Minibinder design against a UrcA family protein

The target is a UrcA family protein from Burkholderiales, possibly a single domain of it. The site spans helices, strands and nearby loops, and the binder is a three-helix protein of 65 residues. None of these binders has been made or tested; structures and outcomes alike are computed.

Target sequence: MLNRTTTYKVSLALCSAMLCAATSAAPETAPRVAVNDPKVLMLAAIDAPDGRAAGKLTGELADAITQRFSATSALFMEVTTLARYAQDGCRRLNVRFWQEGVRLAAGQALHKQTIDIGINYCRNGQPPASLRLEKTP

Starting binder: MTSEEYFEEARRAFEERDDPVGLALADIAYFLFKFLPGSFSDEEARELLRQLYDIAERIEREARQ

In silico complex, binder last:
Amino acid sequence: MLNRTTTYKVSLALCSAMLCAATSAAPETAPRVAVNDPKVLMLAAIDAPDGRAAGKLTGELADAITQRFSATSALFMEVTTLARYAQDGCRRLNVRFWQEGVRLAAGQALHKQTIDIGINYCRNGQPPASLRLEKTP
Amino acid sequence: MTSEEYFEEARRAFEERDDPVGLALADIAYFLFKFLPGSFSDEEARELLRQLYDIAERIEREARQ
Repeated sequence: MLNRTTTYKVSLALCSAMLCAATSAAPETAPRVAVNDPKVLMLAAIDAPDGRAAGKLTGELADAITQRFSATSALFMEVTTLARYAQDGCRRLNVRFWQEGVRLAAGQALHKQTIDIGINYCRNGQPPASLRLEKTP
Repeated sequence: MTSEEYFEEARRAFEERDDPVGLALADIAYFLFKFLPGSFSDEEARELLRQLYDIAERIEREARQ
């Protein structure tokens, strides 16, 4: 009788536990990369193995949006890949903007505001010539 | 109509309504347009504006609840 026994490397598990004990505060509060150009995150998402990139926006436009929403956090931006087009370097991306502590009018309860926008984007900065999807993931 | 003209029309409409949600969304669209020049055909600009109007309606509806 042979059971399906998965023998994991003990050193891997022990190393992870020790690292967590040594850096108990950092992983949960790791700062997002600050960018003033959304292209940086969109290109990073195209190149990432998991198709994702995240950061926070800075600069006058981010400040204006924060003021309009009366938000209490930075303006965060997360890019994810919705589809891969057959044309190399072209994607359908979801660009998520979100903030905490948003108030849309005086006296309104504070809440998290999330805005999702779908964009066709290519690494070369031009729109896709075709929206035909990549057949094989 | 060019994608720049579409975004300007949307901004003006939100300004006339005194709509801070719509203005924030228009700022986001302007931000994307200015940093991704040449990435928006007229068809894609219209699609983006449709998304912005849908988002504005959703947020306004939720704020009234």

Edits are always to the binder, and each design is built on and compared with the running best, initially the starting binder.

1. Leu25 to Phe, in helix 2, is expected to give a much weaker binder. Leu25 rests against the target's Ile115; with Phe, no reliable binding pose emerges. The ring may be too bulky for this spot.

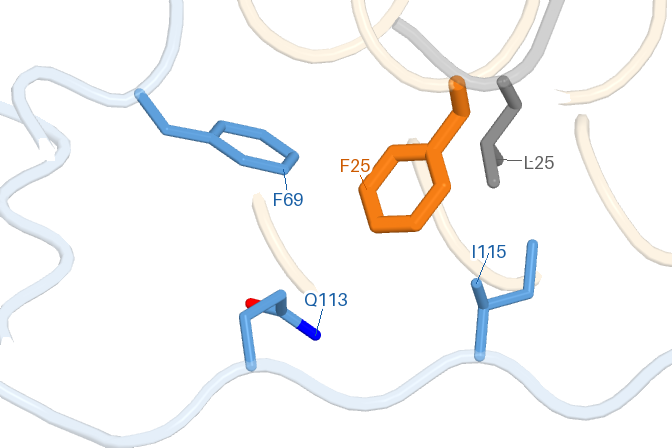
Leu25 to Phe near the target's Phe69, Gln113 and Ile115, with old side chain gray, new side chain orange and target residues blue. Throughout, dashed lines are the polar contacts of just the one model drawn; a bond that most other predictions lack is treated as absent in the text.

2. With Val21 to Ile in helix 2 and Ser39 to Ala in the following loop, the modelled interface is about as good as before. Ile21 keeps Val's contact with target Leu104. Ala39 replaces Ser's hydrogen bond to target Gly125 with a backbone-to-backbone one and touches target Tyr121, perhaps an even trade. Neither edit is kept.

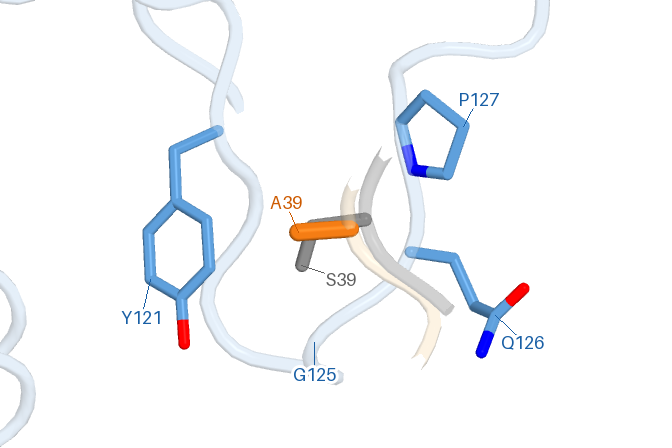
Ser39 to Ala beside the target's Tyr121, Gly125 and Gln126.

3. The loop edits Leu36 to Tyr and Ser39 to Pro leave predicted binding essentially unchanged. Tyr36 retains Leu's contact with target Tyr121 but leaves Lys39 and Met42. Pro39 cannot donate Ser's hydrogen bond to target Gly125, though binder Pro37 now lies against that glycine, possibly compensating. The starting binder remains the running best.

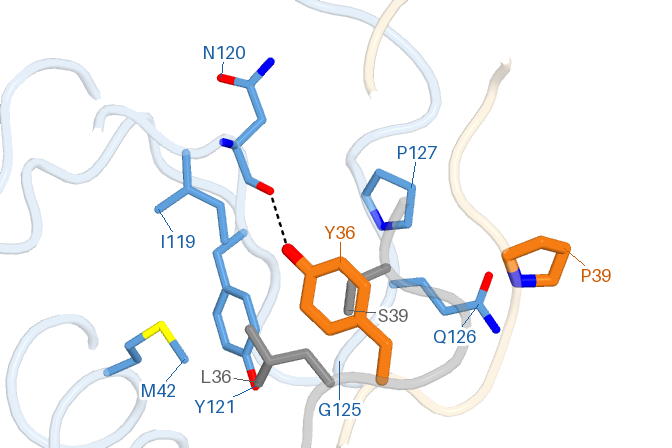
Leu36 to Tyr and Ser39 to Pro near the target's Met42, Tyr121 and Gly125.

4. Leu48 to Glu, in helix 3, makes the modelled interface deteriorate sharply. Leu48 covers the target's Ile117, and without it no dependable pose is found. A carboxylate is probably costly against this nonpolar strand residue.

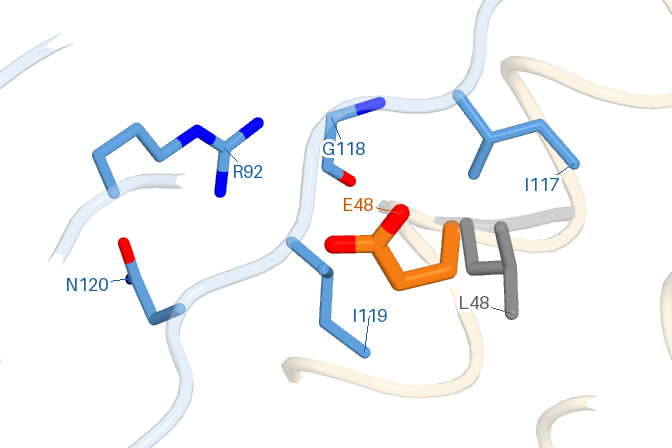
Leu48 to Glu by the target's Arg92, Ile117 and Ile119.

5. Glu44 to Arg and Ala63 to Asp, both in helix 3, yield what is expected to be a weaker binder. Where Glu44 leaned on target Asn120, Arg hydrogen-bonds to its backbone and reaches Pro127. Asp63 turns a glancing contact with target Gln108 into a hydrogen bond. Losses elsewhere may outweigh these gains, including binder Leu36's contact with target Met42 and binder Arg58's bond to target Thr114.

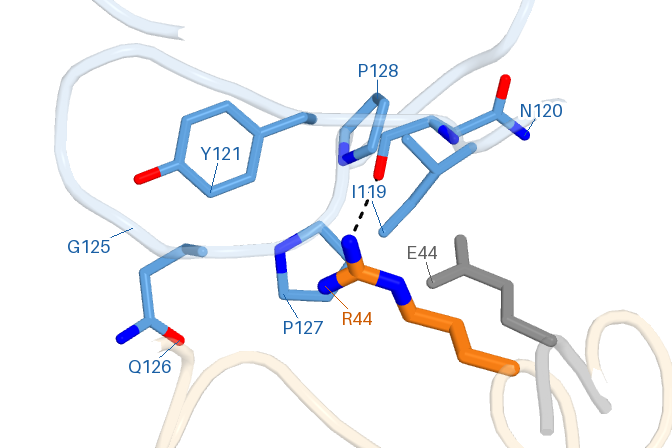
Glu44 to Arg near the target's Asn120 and Pro127.

6. With Phe31 to Leu in helix 2, Gly38 to Ser in the loop and Glu62 to Gln in helix 3, the modelled interface improves. Leu31 meets the same target residues as Phe: Pro38, Leu57 and Leu61. Position 38 still only grazes the target's Gly125 to Pro127, and position 62 has no consistent partner. The contacts do not explain the gain, and all three edits enter the running best.

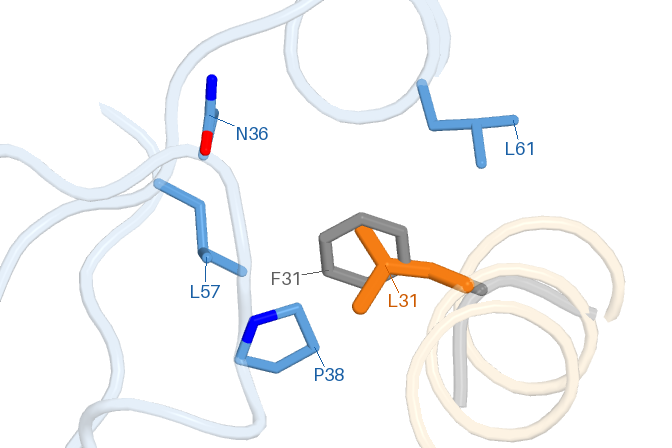
Phe31 to Leu among the target's Pro38, Leu57 and Leu61.

7. Phe35 to Tyr, at the end of helix 2, is expected to make a stronger binder. The ring stays against target Asp37 and Pro38, and a new hydrogen bond to the backbone of target Asn36 plausibly accounts for the gain. Binder Leu31 also takes over from Leu32 against target Phe97. Tyr35 is carried forward.

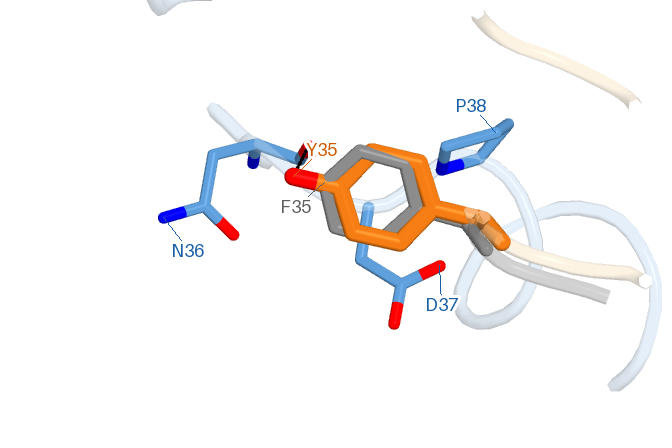
Phe35 to Tyr beside the target's Asn36, Asp37 and Pro38.

8. The modelled interface improves with Ile28 to Leu and Tyr35 to Leu, both in helix 2. Leu35 gives up Tyr's hydrogen bond and settles among the target's Pro38, Met42, Val95 and Phe97. Leu28 keeps target Ile115 but releases Ile65 and Phe97, while binder Leu31 picks up Ile65. Filling the hydrophobic pocket may be worth more than the lost bond, though neither edit is tried alone. This becomes the running best.

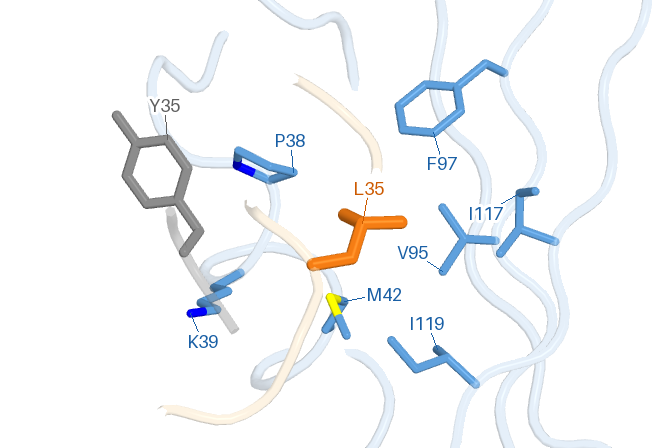
Tyr35 to Leu by the target's Pro38, Met42, Val95 and Phe97, with the old binder overlaid on the new pose.

9. Combining Lys34 to Ala in helix 2, Phe40 to Leu in the loop and Glu44 to Trp in helix 3 is expected to weaken binding. Trp44 spreads over target Asn120, Pro127 and Leu131, far beyond Glu's light touch, while position 40 still only brushes Pro127. However, position 34 loses its backbone hydrogen bond to target Lys39, and binder Leu31 and Leu35 lose target Ile65 and Val95 respectively. Added peripheral contact apparently cannot offset looser central packing.

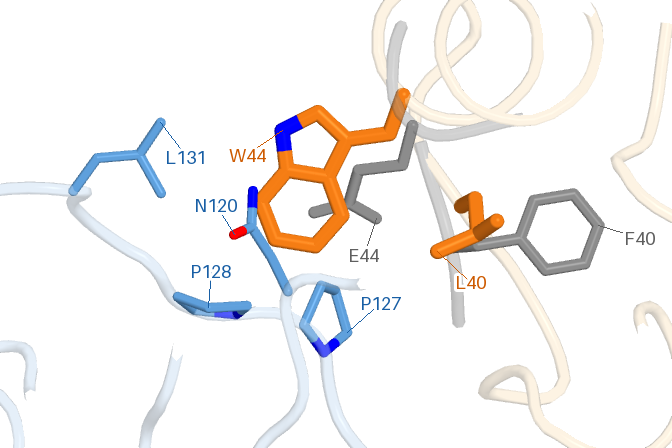
Glu44 to Trp and Phe40 to Leu near the target's Asn120, Pro127 and Leu131.

10. On changing Leu35 to His, the modelled interface deteriorates. His hydrogen-bonds to target Asp37 and the Asn36 backbone, but vacates the pocket of Met42, Val95 and Phe97. Binder Leu31 also loses target Ile65 and Phe97. The polar bonds seem a poor substitute for Leu's hydrophobic fit.

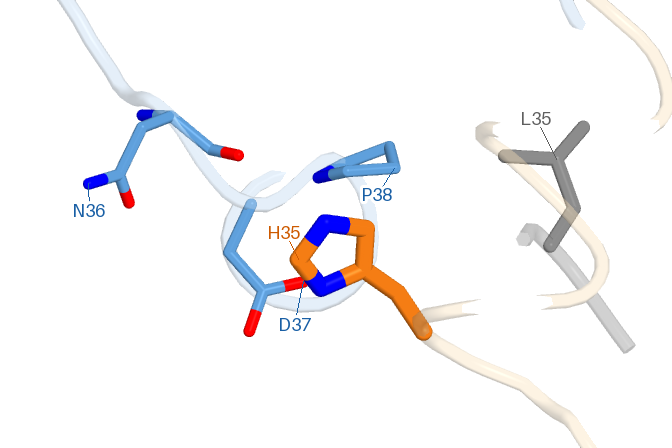
Leu35 to His beside the target's Asn36, Asp37 and Pro38, with the old binder overlaid on the new pose.

11. Tyr30 to Glu with Leu35 to Phe, both in helix 2, is expected to be a far weaker binder. Glu30 still touches target Leu61, but puts a charge where a ring lay. Phe35, though hydrophobic, sits outside the pocket against target Asp37 and Pro38, as Tyr and His did, suggesting that shape matters. Either edit could contribute.

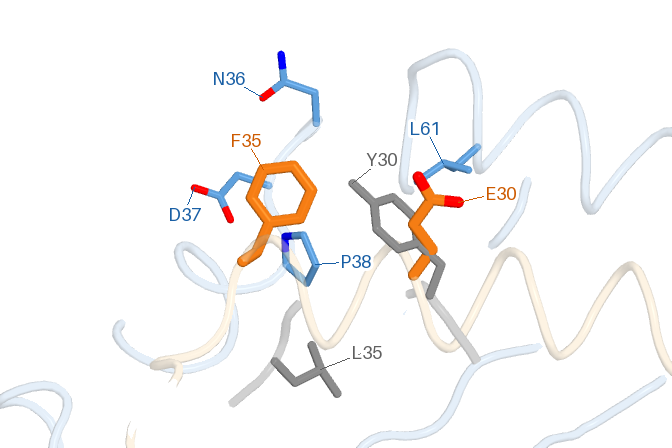
Leu35 to Phe and Tyr30 to Glu near the target's Asp37, Pro38 and Leu61, with the old binder overlaid on the new pose.

12. Ala24 to Glu in helix 2, Ser38 to Pro in the loop and Leu48 to Ala in helix 3 cause the modelled interface to deteriorate greatly. The binder adopts a different pose. Glu24 forms a salt bridge with target Arg68, which Ala simply rested against. But Pro38 in the binder loses the hydrogen bonds Ser had come to make with target Gly125 and Gln126, and Ala48 falls short of target Ile117. Those losses probably outweigh the bridge.

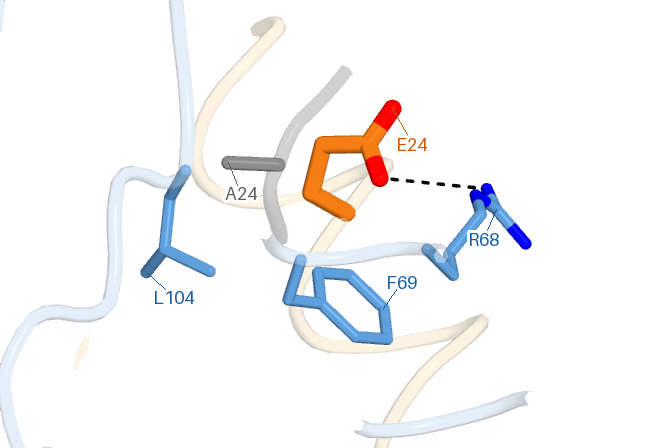
Ala24 to Glu near the target's Arg68, Phe69 and Leu104, with the old binder overlaid on the new pose.

13. A much weaker binder is expected from Phe7 to Ile in helix 1 together with Tyr30 to Glu. Position 7 has no lasting target contact either way, so any effect may come through the binder's fold. Glu30 remains on target Leu61, while binder Asp27 leaves it and binder Leu31 leaves target Ile65. Charge beside this nonpolar surface is again a suspect, but is not isolated.

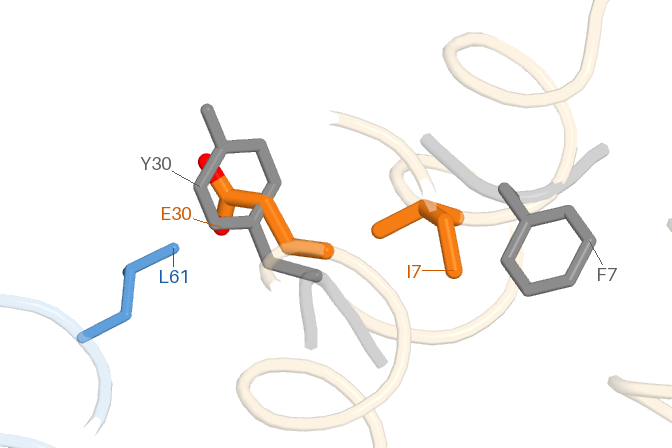
Tyr30 to Glu and Phe7 to Ile, shown with the target's Leu61.

14. Under Val21 to Ile and Leu35 to Phe, the modelled interface deteriorates steeply. Ile21 loses Val's contact with target Leu104, and Phe35 again trades the pocket for target Asp37 and Pro38. Since Ile21 was tolerated in design 2, Phe35 is the likelier cause, although the surrounding binder has since changed.

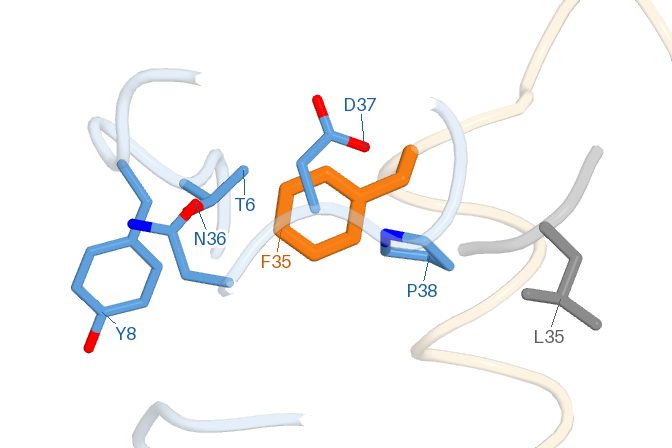
Leu35 to Phe by the target's Asn36, Asp37 and Pro38, with the old binder overlaid on the new pose.

15. Leu36 to Phe in the loop and Gln51 to Arg in helix 3 are expected to weaken binding greatly. No credible pose remains. Previously, Leu36's backbone bonded to target Lys39, while Gln51 lay on target Ile117 and bonded to the Gly118 backbone. The larger side chains may not fit, but their effects cannot be separated.

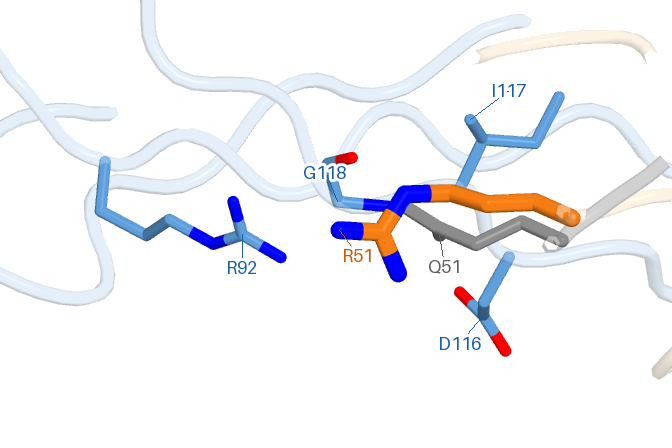
Gln51 to Arg near the target's Arg92, Ile117 and Gly118.

16. With Ser39 to Ala alone, the modelled interface deteriorates severely. In the running best, Ser39 hydrogen-bonds to target Gln126. Ala instead meets target Tyr121 and the Gly125 backbone, and binder Leu31 slips off target Ile65 and Phe97. Replacing Ser39 was tolerated in designs 2 and 3, so it may matter specifically for holding the newer packing arrangement.

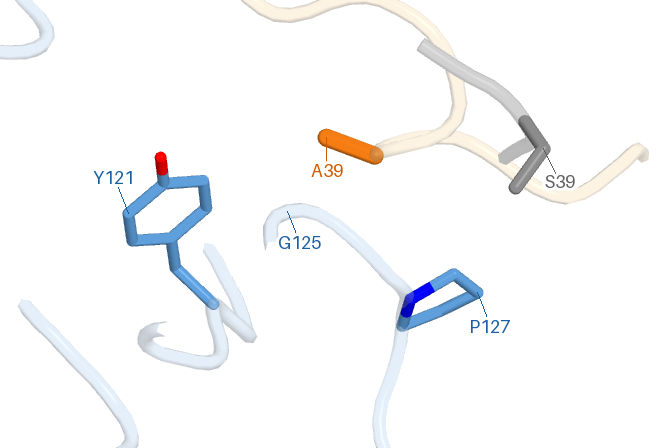
Ser39 to Ala near the target's Tyr121, Gly125 and Pro127, with the old binder overlaid on the new pose.

17. Leu31 to Phe in helix 2, Leu36 to Pro in the loop and Ile59 to Leu in helix 3 give what is expected to be a far weaker binder. Phe31 keeps target Leu57 and Leu61 but exchanges Ile65 and Phe97 for Pro38 and Ala62. Pro36 loses the backbone bond to target Lys39, and Leu59 loses target Phe69. Binder Leu35 also withdraws from target Val95 and Phe97, suggesting that the combination disturbs the central packing.

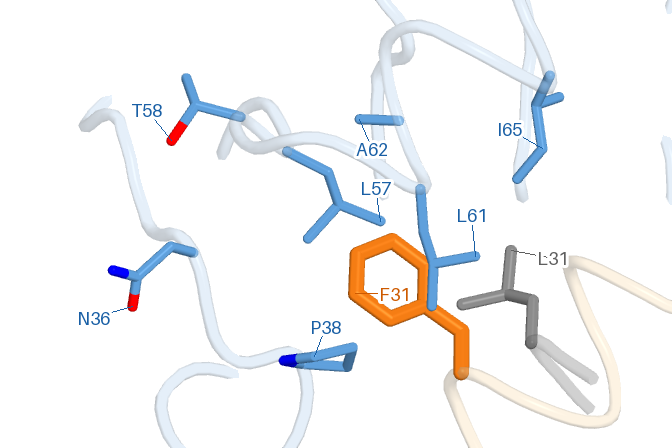
Leu31 to Phe among the target's Pro38, Leu57, Leu61 and Ile65.

The best overall is design 8, carrying Leu28, Leu31, Leu35, Ser38 and Gln62. It has a confidently modelled interface and is expected to be a much stronger binder than the start.

Final binder: MTSEEYFEEARRAFEERDDPVGLALADLAYLLFKLLPSSFSDEEARELLRQLYDIAERIERQARQ

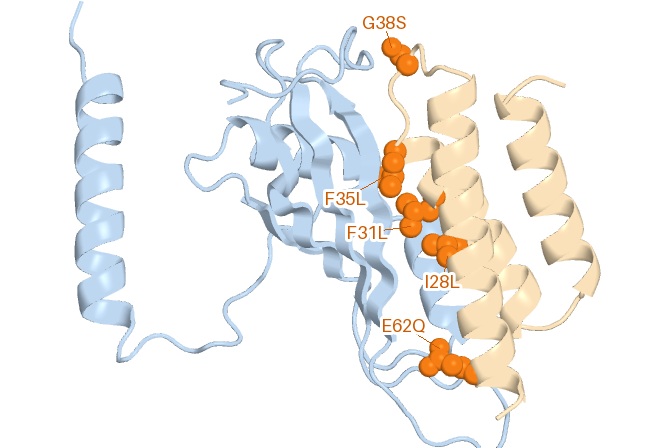
The final complex, with target pale blue, binder pale orange and side chains that differ from the start as orange spheres.

The predictions favor leucines at the center of the interface: binder Leu31 against target Leu57, Leu61, Ile65 and Phe97, and binder Leu35 among target Pro38, Met42, Val95 and Phe97. The target's Ile115 and Ile117 suit aliphatic partners such as Leu28, Leu32, Leu48 and Ile55. Around this core, the favored binder has small hydroxyl side chains at 38 and 39 for the target's Gly125 and Gln126, Gln51 for the Gly118 backbone, and Glu47 for Arg92.

The predictions argue against Phe at 25, charge at 48 and, once the leucine core is in place, rings at 35 or Ala at 39. Less certainly, they disfavor Glu at 30. Extra hydrogen bonds or salt bridges are best avoided when they come at the cost of central hydrophobic packing.